Target, the bacterial CRISPR-associated endoribonuclease Cas2: MIFGGMRSMWILVMFDLPVDTPEAKAAYREFHDFLLDEGYLMLQYSVYARPCASEEVLDVHESRAEKRLPDDGQVRILKFTDSQYARMKTFYGKIRGPTEKAPDQLTFL

Starting binder, a nanobody numbered sequentially along its chain: QVQLVESGGGLVQPGGRLRLSCAASGFTISPQWMQWYRQSPGTERELVAAISLRTGIPDYGDSVKGRFTISRDNAKTTVYLEMNSLKPEDTATYYCSAVNPAGFYWGRGTQVTVSS

In silico complex, binder last:
């Protein structure tokens, strides 16, 4: 379709992988490194997201992630729009005094 | 205070070129992606181009592929949009954005007008 598929999307990859053996730790590191090299940002441990300029780019990155899945553990892939991503709320627990600030959040205008 | 400041917009004839700049400052957590969006009155905001500040990998919307080039200068936390072969349909307000794990941030925009 002409321009309906040009809206930017997000792909999110979440995982729970074993880390109880040297082989398991190496597999974790390899998947972590793969996601970073593909342009994902790490939102928190084992949660990675990447903006994609089009549905075509989104499909490419989904396919690449599926081909590089670790042998063990659980991986979840979620796809959503820019506006859905922008509505994500992030919370931080208090750590201490007034020098600690929550990062800024942005909403679409 | 996070700021994204766009510059380089203006009036240009069809077939012309412009270079936009976006300087990012005030981030506690460095941005990992920076992007250009555009919007004409009465339309939805459209992603034009994006670049990973970590890897340098660019992404382009289909309407600008081959005509626009996004680039980065990580030392200045600045991205550029080189716009060539401009068409009247490229007329829009161009917005810079940045993404880090903490959020999604927007600049105020710069106007680009392509008209005879």
């Amino acid at each position: 379709m002409i321009f309906g598929g040009m809206r930017s999307m997000w792909i999110l990859v979440m995982f729970d992988l074993p880390v109880d053996t040297p082989e398991a730790k190496a597999a974790y590191r390899e998947f972590h490194d793969f996601l970073l090299d593909e342009g994902y940002l790490m939102l928190q441990y084992s949660v990675y997201a990447r903006p994609c300029a089009s549905e075509e780019v989104l499909d490419v990155h989904e396919s690449r992630a599926e081909k590089r899945l670790p042998d063990d553990g659980q991986v979840r892939i979620l796809k959503f729009t820019d506006s859905q991503y922008a509505r994500m709320k992030t919370f931080y627990g208090k750590i201490r005094g007034p020098t600690e600030k929550a990062p800024d959040q942005l909403t679409f205008l | 205070q996070v700021q994204l400041v766009e510059s380089g917009g203006g009036l240009v004839q069809p077939g012309g070129r412009l270079r936009l700049s976006c300087a990012a400052s005030g981030f506690t957590i460095s941005p990992q992606w920076m992007q250009w969006y555009r919007q004409s009155p009465g339309t939805e905001r459209e992603l034009v181009a994006a670049i990973s500040l970590r890897t340098g990998i660019p992404d382009y919307g289909d309407s600008v592929k081959g005509r626009f080039t996004i680039s980065r200068d990580n030392a200045k936390t600045t991205v550029y949009l080189e716009m060539n072969s401009l068409k009247p349909e490229d007329t829009a307000t161009y917005y810079c954005s940045a993404v880090n794990p903490a959020g999604f941030y927007w600049g105020r925009g710069t106007q680009v007008t392509v008209s005879s």

The site spanned strand residues W10, L41, L43, R50 and P51 of Cas2, loop residues G39 and A53, and helical residues including L36, D37, D82 and Y85. All three of the nanobody's CDR loops reached it, along with part of the framework.

Every structure and outcome here comes from a prediction, and none was measured in a lab. Each mutant was compared with the parent sequence, meaning the best design up to that point.

## Mutant 1: Q32Y, R54W, F104D

In the binder, Q32 of CDR1 lay against target L41, and F104 of CDR3 against target W10 and Y85. R54 of CDR2 rested on target L36, hydrogen-bonded to its backbone and formed a salt bridge with D37.

The predicted effect of the three swaps was strongly negative. The mutant had no reliable placement on Cas2. Putting a carboxylate against aromatic rings may have been costly, but no swap could be blamed individually.

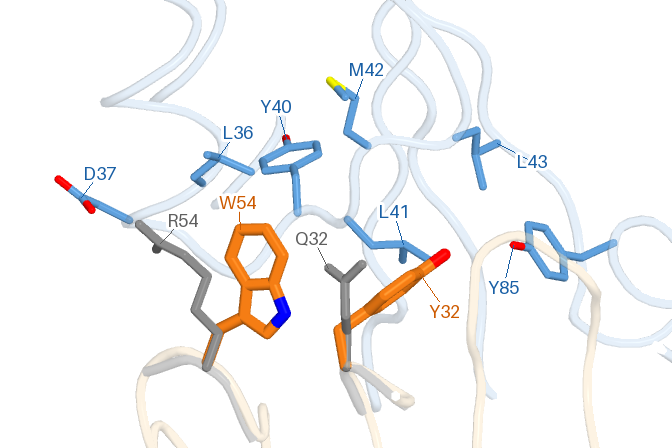
R54W and Q32Y overlaid on the parent's pose near target L36, D37 and L41, with old side chains gray, new ones orange and target residues blue. Only one of the repeated predictions is pictured each time, with dashes for its possible hydrogen bonds; only those that persist from model to model count as bonds in the text.

## Mutant 2: S52D, R54S, V99N

CDR2's S52 had no consistent partner, R54 held target L36 and D37, and CDR3's V99 sat against target W10 and L41.

Predicted binding was greatly reduced, and the docking became uncertain. Asparagine probably suited that greasy patch poorly, while the CDR2 swaps made a loop near acidic D37 more negative.

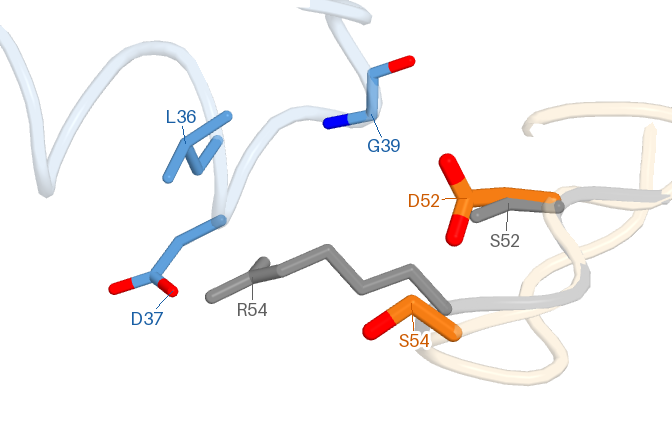
R54S and S52D overlaid on the parent's pose beside target L36, D37 and G39.

## Mutant 3: G103I

G103, in CDR3, made no lasting contact with Cas2.

Isoleucine here was computed to be unfavorable, and no dependable pose emerged. Glycine can adopt backbone angles that branched residues cannot, so the swap may have distorted the loop.

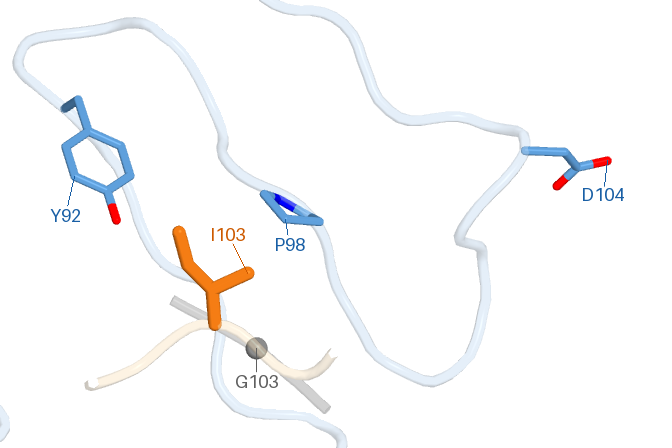
G103I with target Y92, P98 and D104.

## Mutant 4: W33F

W33 of CDR1 covered target G39, R50 and P51 and hydrogen-bonded to the backbone of G39.

The swap was expected to reduce affinity sharply, and it left the binding mode unresolved. Phenylalanine is still aromatic, but it is smaller and lacks the indole NH, so it probably lost both coverage and the hydrogen bond.

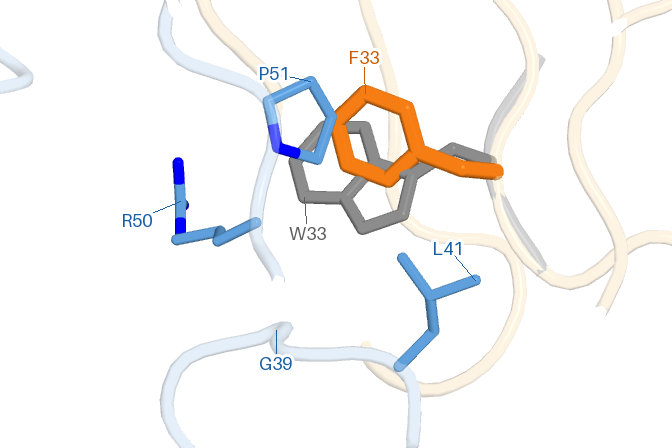
W33F overlaid on the parent's pose among target G39, L41, R50 and P51.

## Mutant 5: W33S

The same tryptophan, spanning target G39, R50 and P51, became serine.

This was predicted to be highly deleterious, with no trustworthy complex. Serine can donate a hydrogen bond, but it was likely too short to reach G39 or fill the space left by the indole.

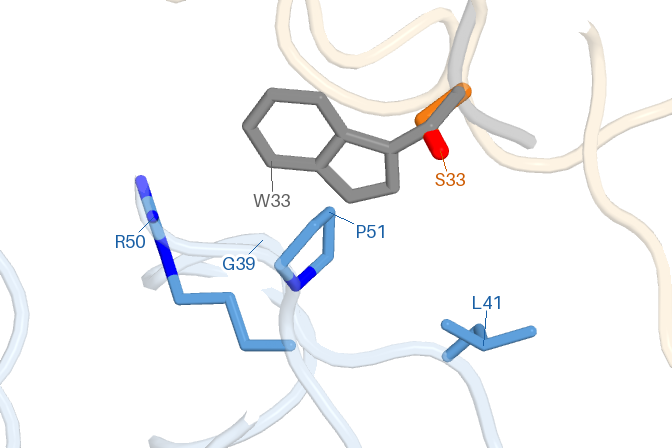
W33S overlaid on the parent's pose with target G39, L41, R50 and P51.

## Mutant 6: V99Q

The binder's V99, nestled against target W10 and L41, was exchanged for glutamine.

Predicted binding fell steeply, and the nanobody found no convincing orientation. A longer side chain ending in a polar amide was probably a poor match for these hydrophobic neighbors.

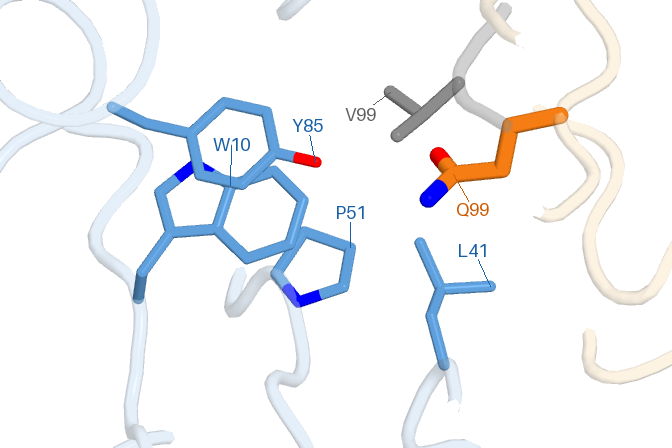
V99Q among target W10, L41, P51 and Y85.

## Mutant 7: W33Y, P58T, A102D

W33 contacted target G39, R50 and P51, whereas P58 of CDR2 and A102 of CDR3 had no regular partners.

The combination was computed to be very unfavorable, and its pose was uncertain. Tyrosine may have been an inadequate substitute for the broader indole, though the other swaps could also have disturbed their loops.

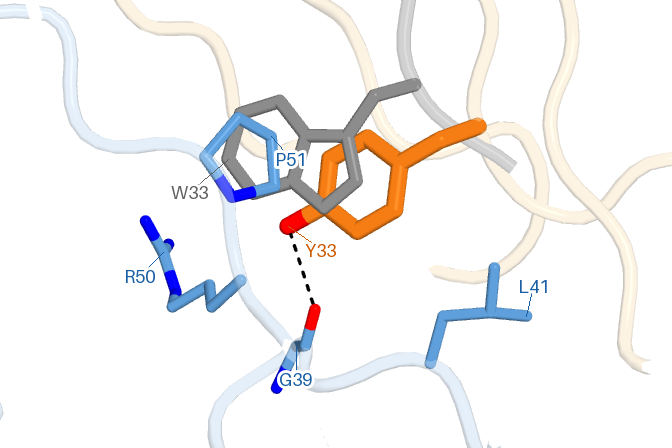
W33Y beside target G39, L41, R50 and P51.

## Mutant 8: D59R

D59 of CDR2 formed a salt bridge with target R50 and lay against A53 and V57.

Reversing its charge had a negative predicted effect and gave no reliable docking. The likely cause was that an attraction to R50 became a repulsion between two arginines.

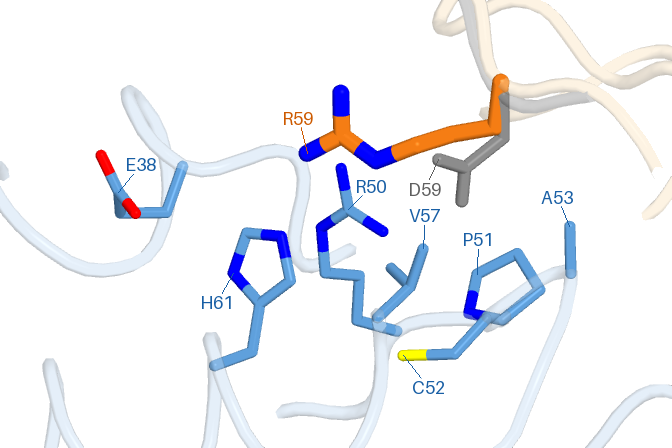
D59R overlaid on the parent's pose near target R50, A53 and V57.

## Mutant 9: V99T

Threonine replaced the valine facing target W10 and L41, exchanging one methyl group for a hydroxyl.

The swap was expected to reduce affinity, though less than glutamine, and the pose was again doubtful. Since threonine has nearly valine's shape, polarity itself seemed to be a liability here.

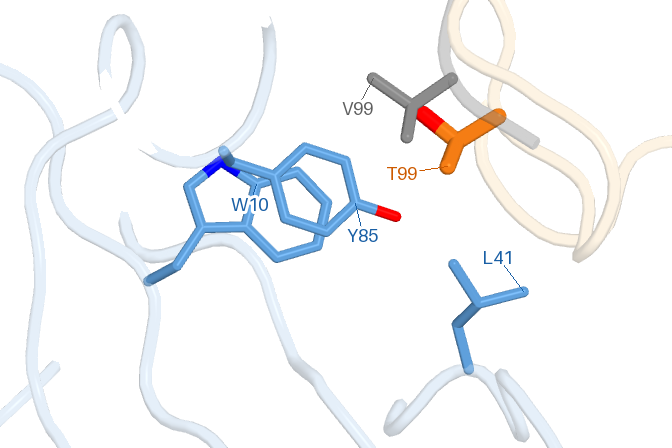
V99T with target W10, L41 and Y85.

## Mutant 10: R54P

The binder's R54 hydrogen-bonded to target L36, rested against it and paired with D37.

Predicted binding was greatly improved with proline, and this mutant became the parent sequence. P54 made no steady contact with Cas2. Elsewhere, binder D62 no longer sat near the like-charged target E56, and binder W106 left target L106. Relieved repulsion or a stiffer CDR2 may have helped, but the contacts did not readily explain so large a gain.

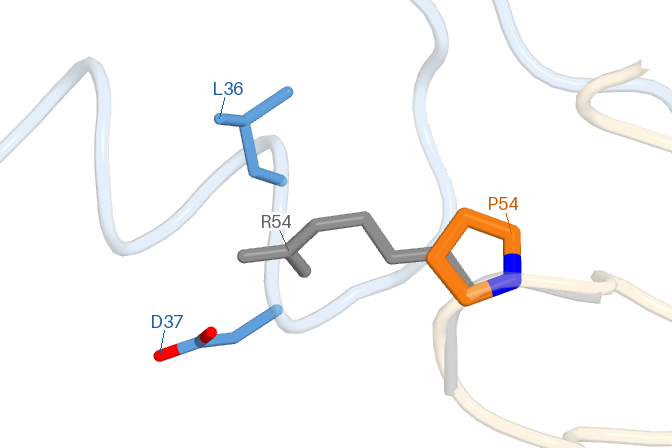
R54P beside target L36 and D37.

## Mutant 11: N100K, A102N, F104L

All three swaps fell in CDR3. In the new parent sequence, N100 grazed target L41 and Y85, A102 brushed T90 and Y92, and F104 lay against Y85 and A86.

Together they were predicted to be beneficial, and all were carried forward. The pose shifted, and K100 made a backbone hydrogen bond to target Y85. L104 kept phenylalanine's partners, while N102 only skimmed T90, P98 and T99. Binder V99 gained contact with target L41, although the D62–E56 repulsion returned. The loop probably sat better as a whole, with no single swap shown to be responsible.

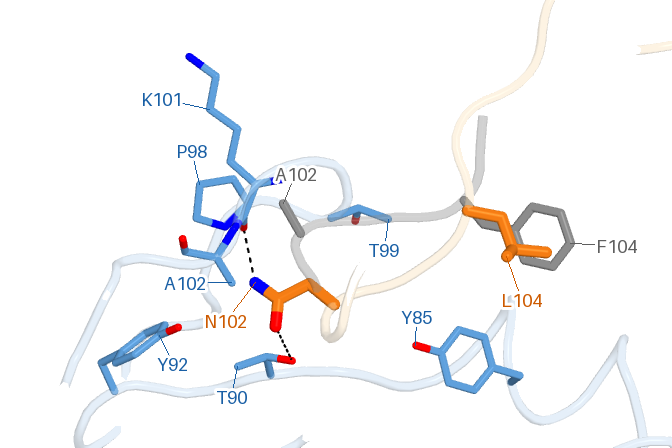
F104L and A102N near target Y85, T90, Y92, P98 and T99.

## Mutant 12: W33Y, I57S, N102A

W33 still covered target G39, R50 and P51. I57 of CDR2 leaned on target E38, and N102 lightly touched T90, P98 and T99.

The predicted effect was severely negative, with no credible pose. Shrinking residues 33 and 57 together plausibly removed too much packing around the target's E38 and G39.

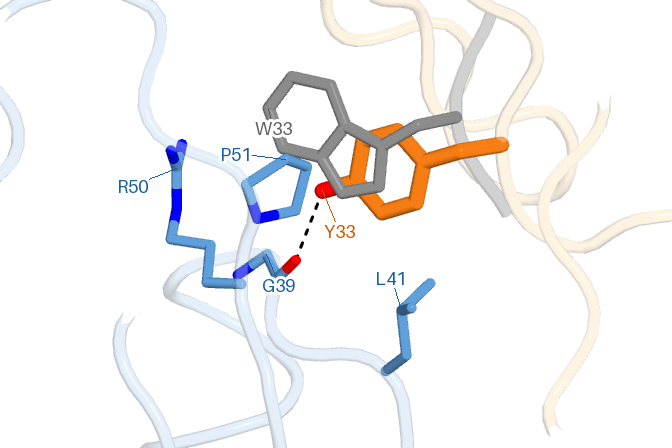
W33Y with target G39, L41, R50 and P51.

## Mutant 13: I29S, Q35M, P54R

Neither I29 of CDR1 nor P54 of CDR2 had a stable target contact, and CDR1's Q35 only just reached target P51.

This set was expected to enhance affinity, and it became the parent sequence. M35 packed against P51, a natural pairing of a flexible nonpolar chain with a proline ring. R54 recovered its interactions with L36 and D37, S29 stayed clear of Cas2, and the D62–E56 repulsion disappeared. Since removing arginine had helped earlier, its value may have depended on the remodeled CDR3, or the accompanying swaps may have supplied the gain.

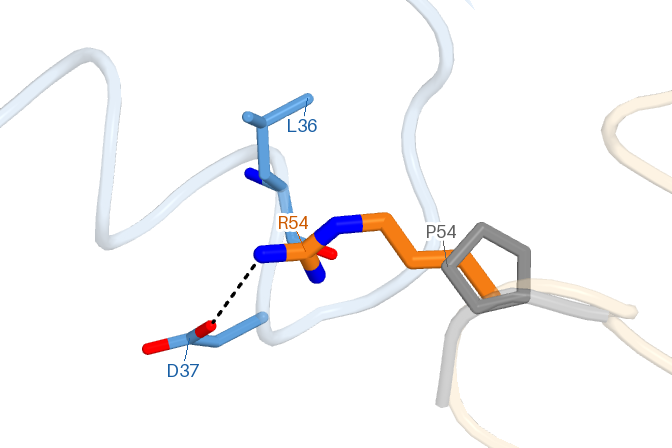
P54R beside target L36 and D37.

## Mutant 14: S29I, N102I, L104M

S29 had no target partner, N102 brushed target M88, T90, Y92 and T99, and L104 rested on Y85 and A86.

Predicted binding was reduced. I102 packed against target T99 and E100, M104 kept leucine's partners, and I29 grazed target A102. The pose moved, however, and framework L47 traded target M9 for S8. The added packing may have come at the expense of the overall fit.

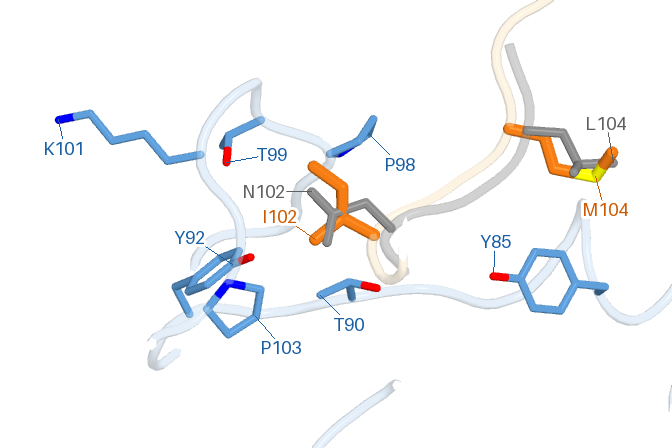
N102I and L104M near target Y85, T90, Y92, P98 and T99.

## Mutant 15: W33Y, V99A, L104R

W33 lay over target G39, R50 and P51, V99 now met W10, L41 and Y85, and L104 touched Y85 and A86.

The trio was computed to be strongly unfavorable. Y33 kept the hydrogen bond to G39 but lost R50, and A99 scarcely reached L41. R104 formed salt bridges with target D82 and E100, yet in the shifted pose binder K100 lost its bond to Y85 and P101 left L41. The new charge pairs apparently could not make up for the weakened hydrophobic center.

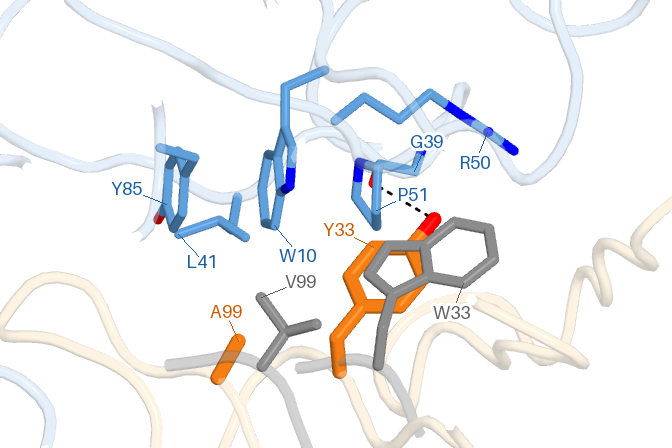
W33Y and V99A among target W10, G39, L41, R50, P51 and Y85.

## Mutant 16: D59E, P101K, L104I

D59 paired with target R50, hydrogen-bonded to the backbone of A53 and packed against A53 and V57. In CDR3, P101 covered target L41 and L43, and L104 met Y85 and A86.

These swaps were predicted to be markedly deleterious. E59 preserved both polar interactions but lost the packing, K101 retained only L43, and I104 only Y85. The pose shifted, and binder V99 came off L41. Several losses of nonpolar contact probably added up.

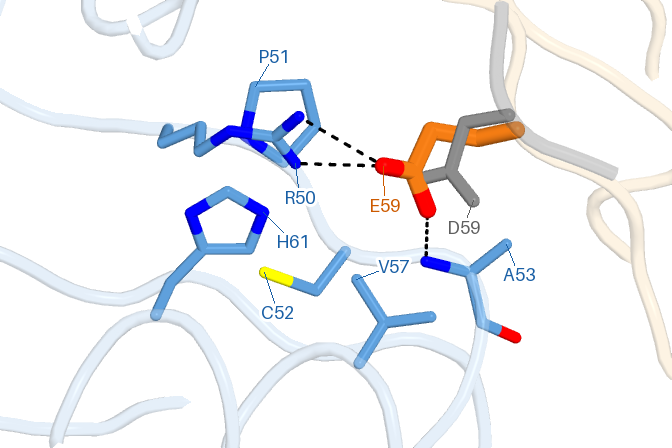
D59E with target R50, P51, A53 and V57.

## What Cas2 wants from a binder

The best design was mutant 13: QVQLVESGGGLVQPGGRLRLSCAASGFTSSPQWMMWYRQSPGTERELVAAISLRTGIPDYGDSVKGRFTISRDNAKTTVYLEMNSLKPEDTATYYCSAVKPNGLYWGRGTQVTVSS

It differed from the start by I29S, Q35M, N100K, A102N and F104L. Its predicted binding was greatly improved, and its interface was modeled with confidence.

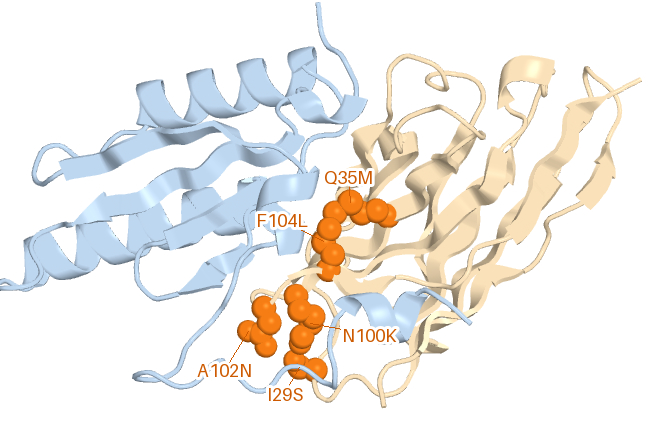
The final complex, with Cas2 pale blue, the nanobody pale orange and side chains that differ from the start shown as orange spheres.

The predictions favored tryptophan at binder position 33 over target G39, R50 and P51, valine at 99 against W10 and L41, and aspartate at 59 opposite R50. Single swaps supported each of these, as well as keeping glycine at 103.

With evidence only from combined swaps, they favored methionine at 35 on target P51, proline at 101 on L41 and L43, and leucine at 104 on Y85 and A86, alongside K100 and N102. Position 54 was less settled, since proline and arginine each appeared in a design with improved predicted binding.

The predictions argued against smaller side chains at 33, polar ones at 99, a positive charge at 59, and new peripheral contacts gained at the cost of central packing.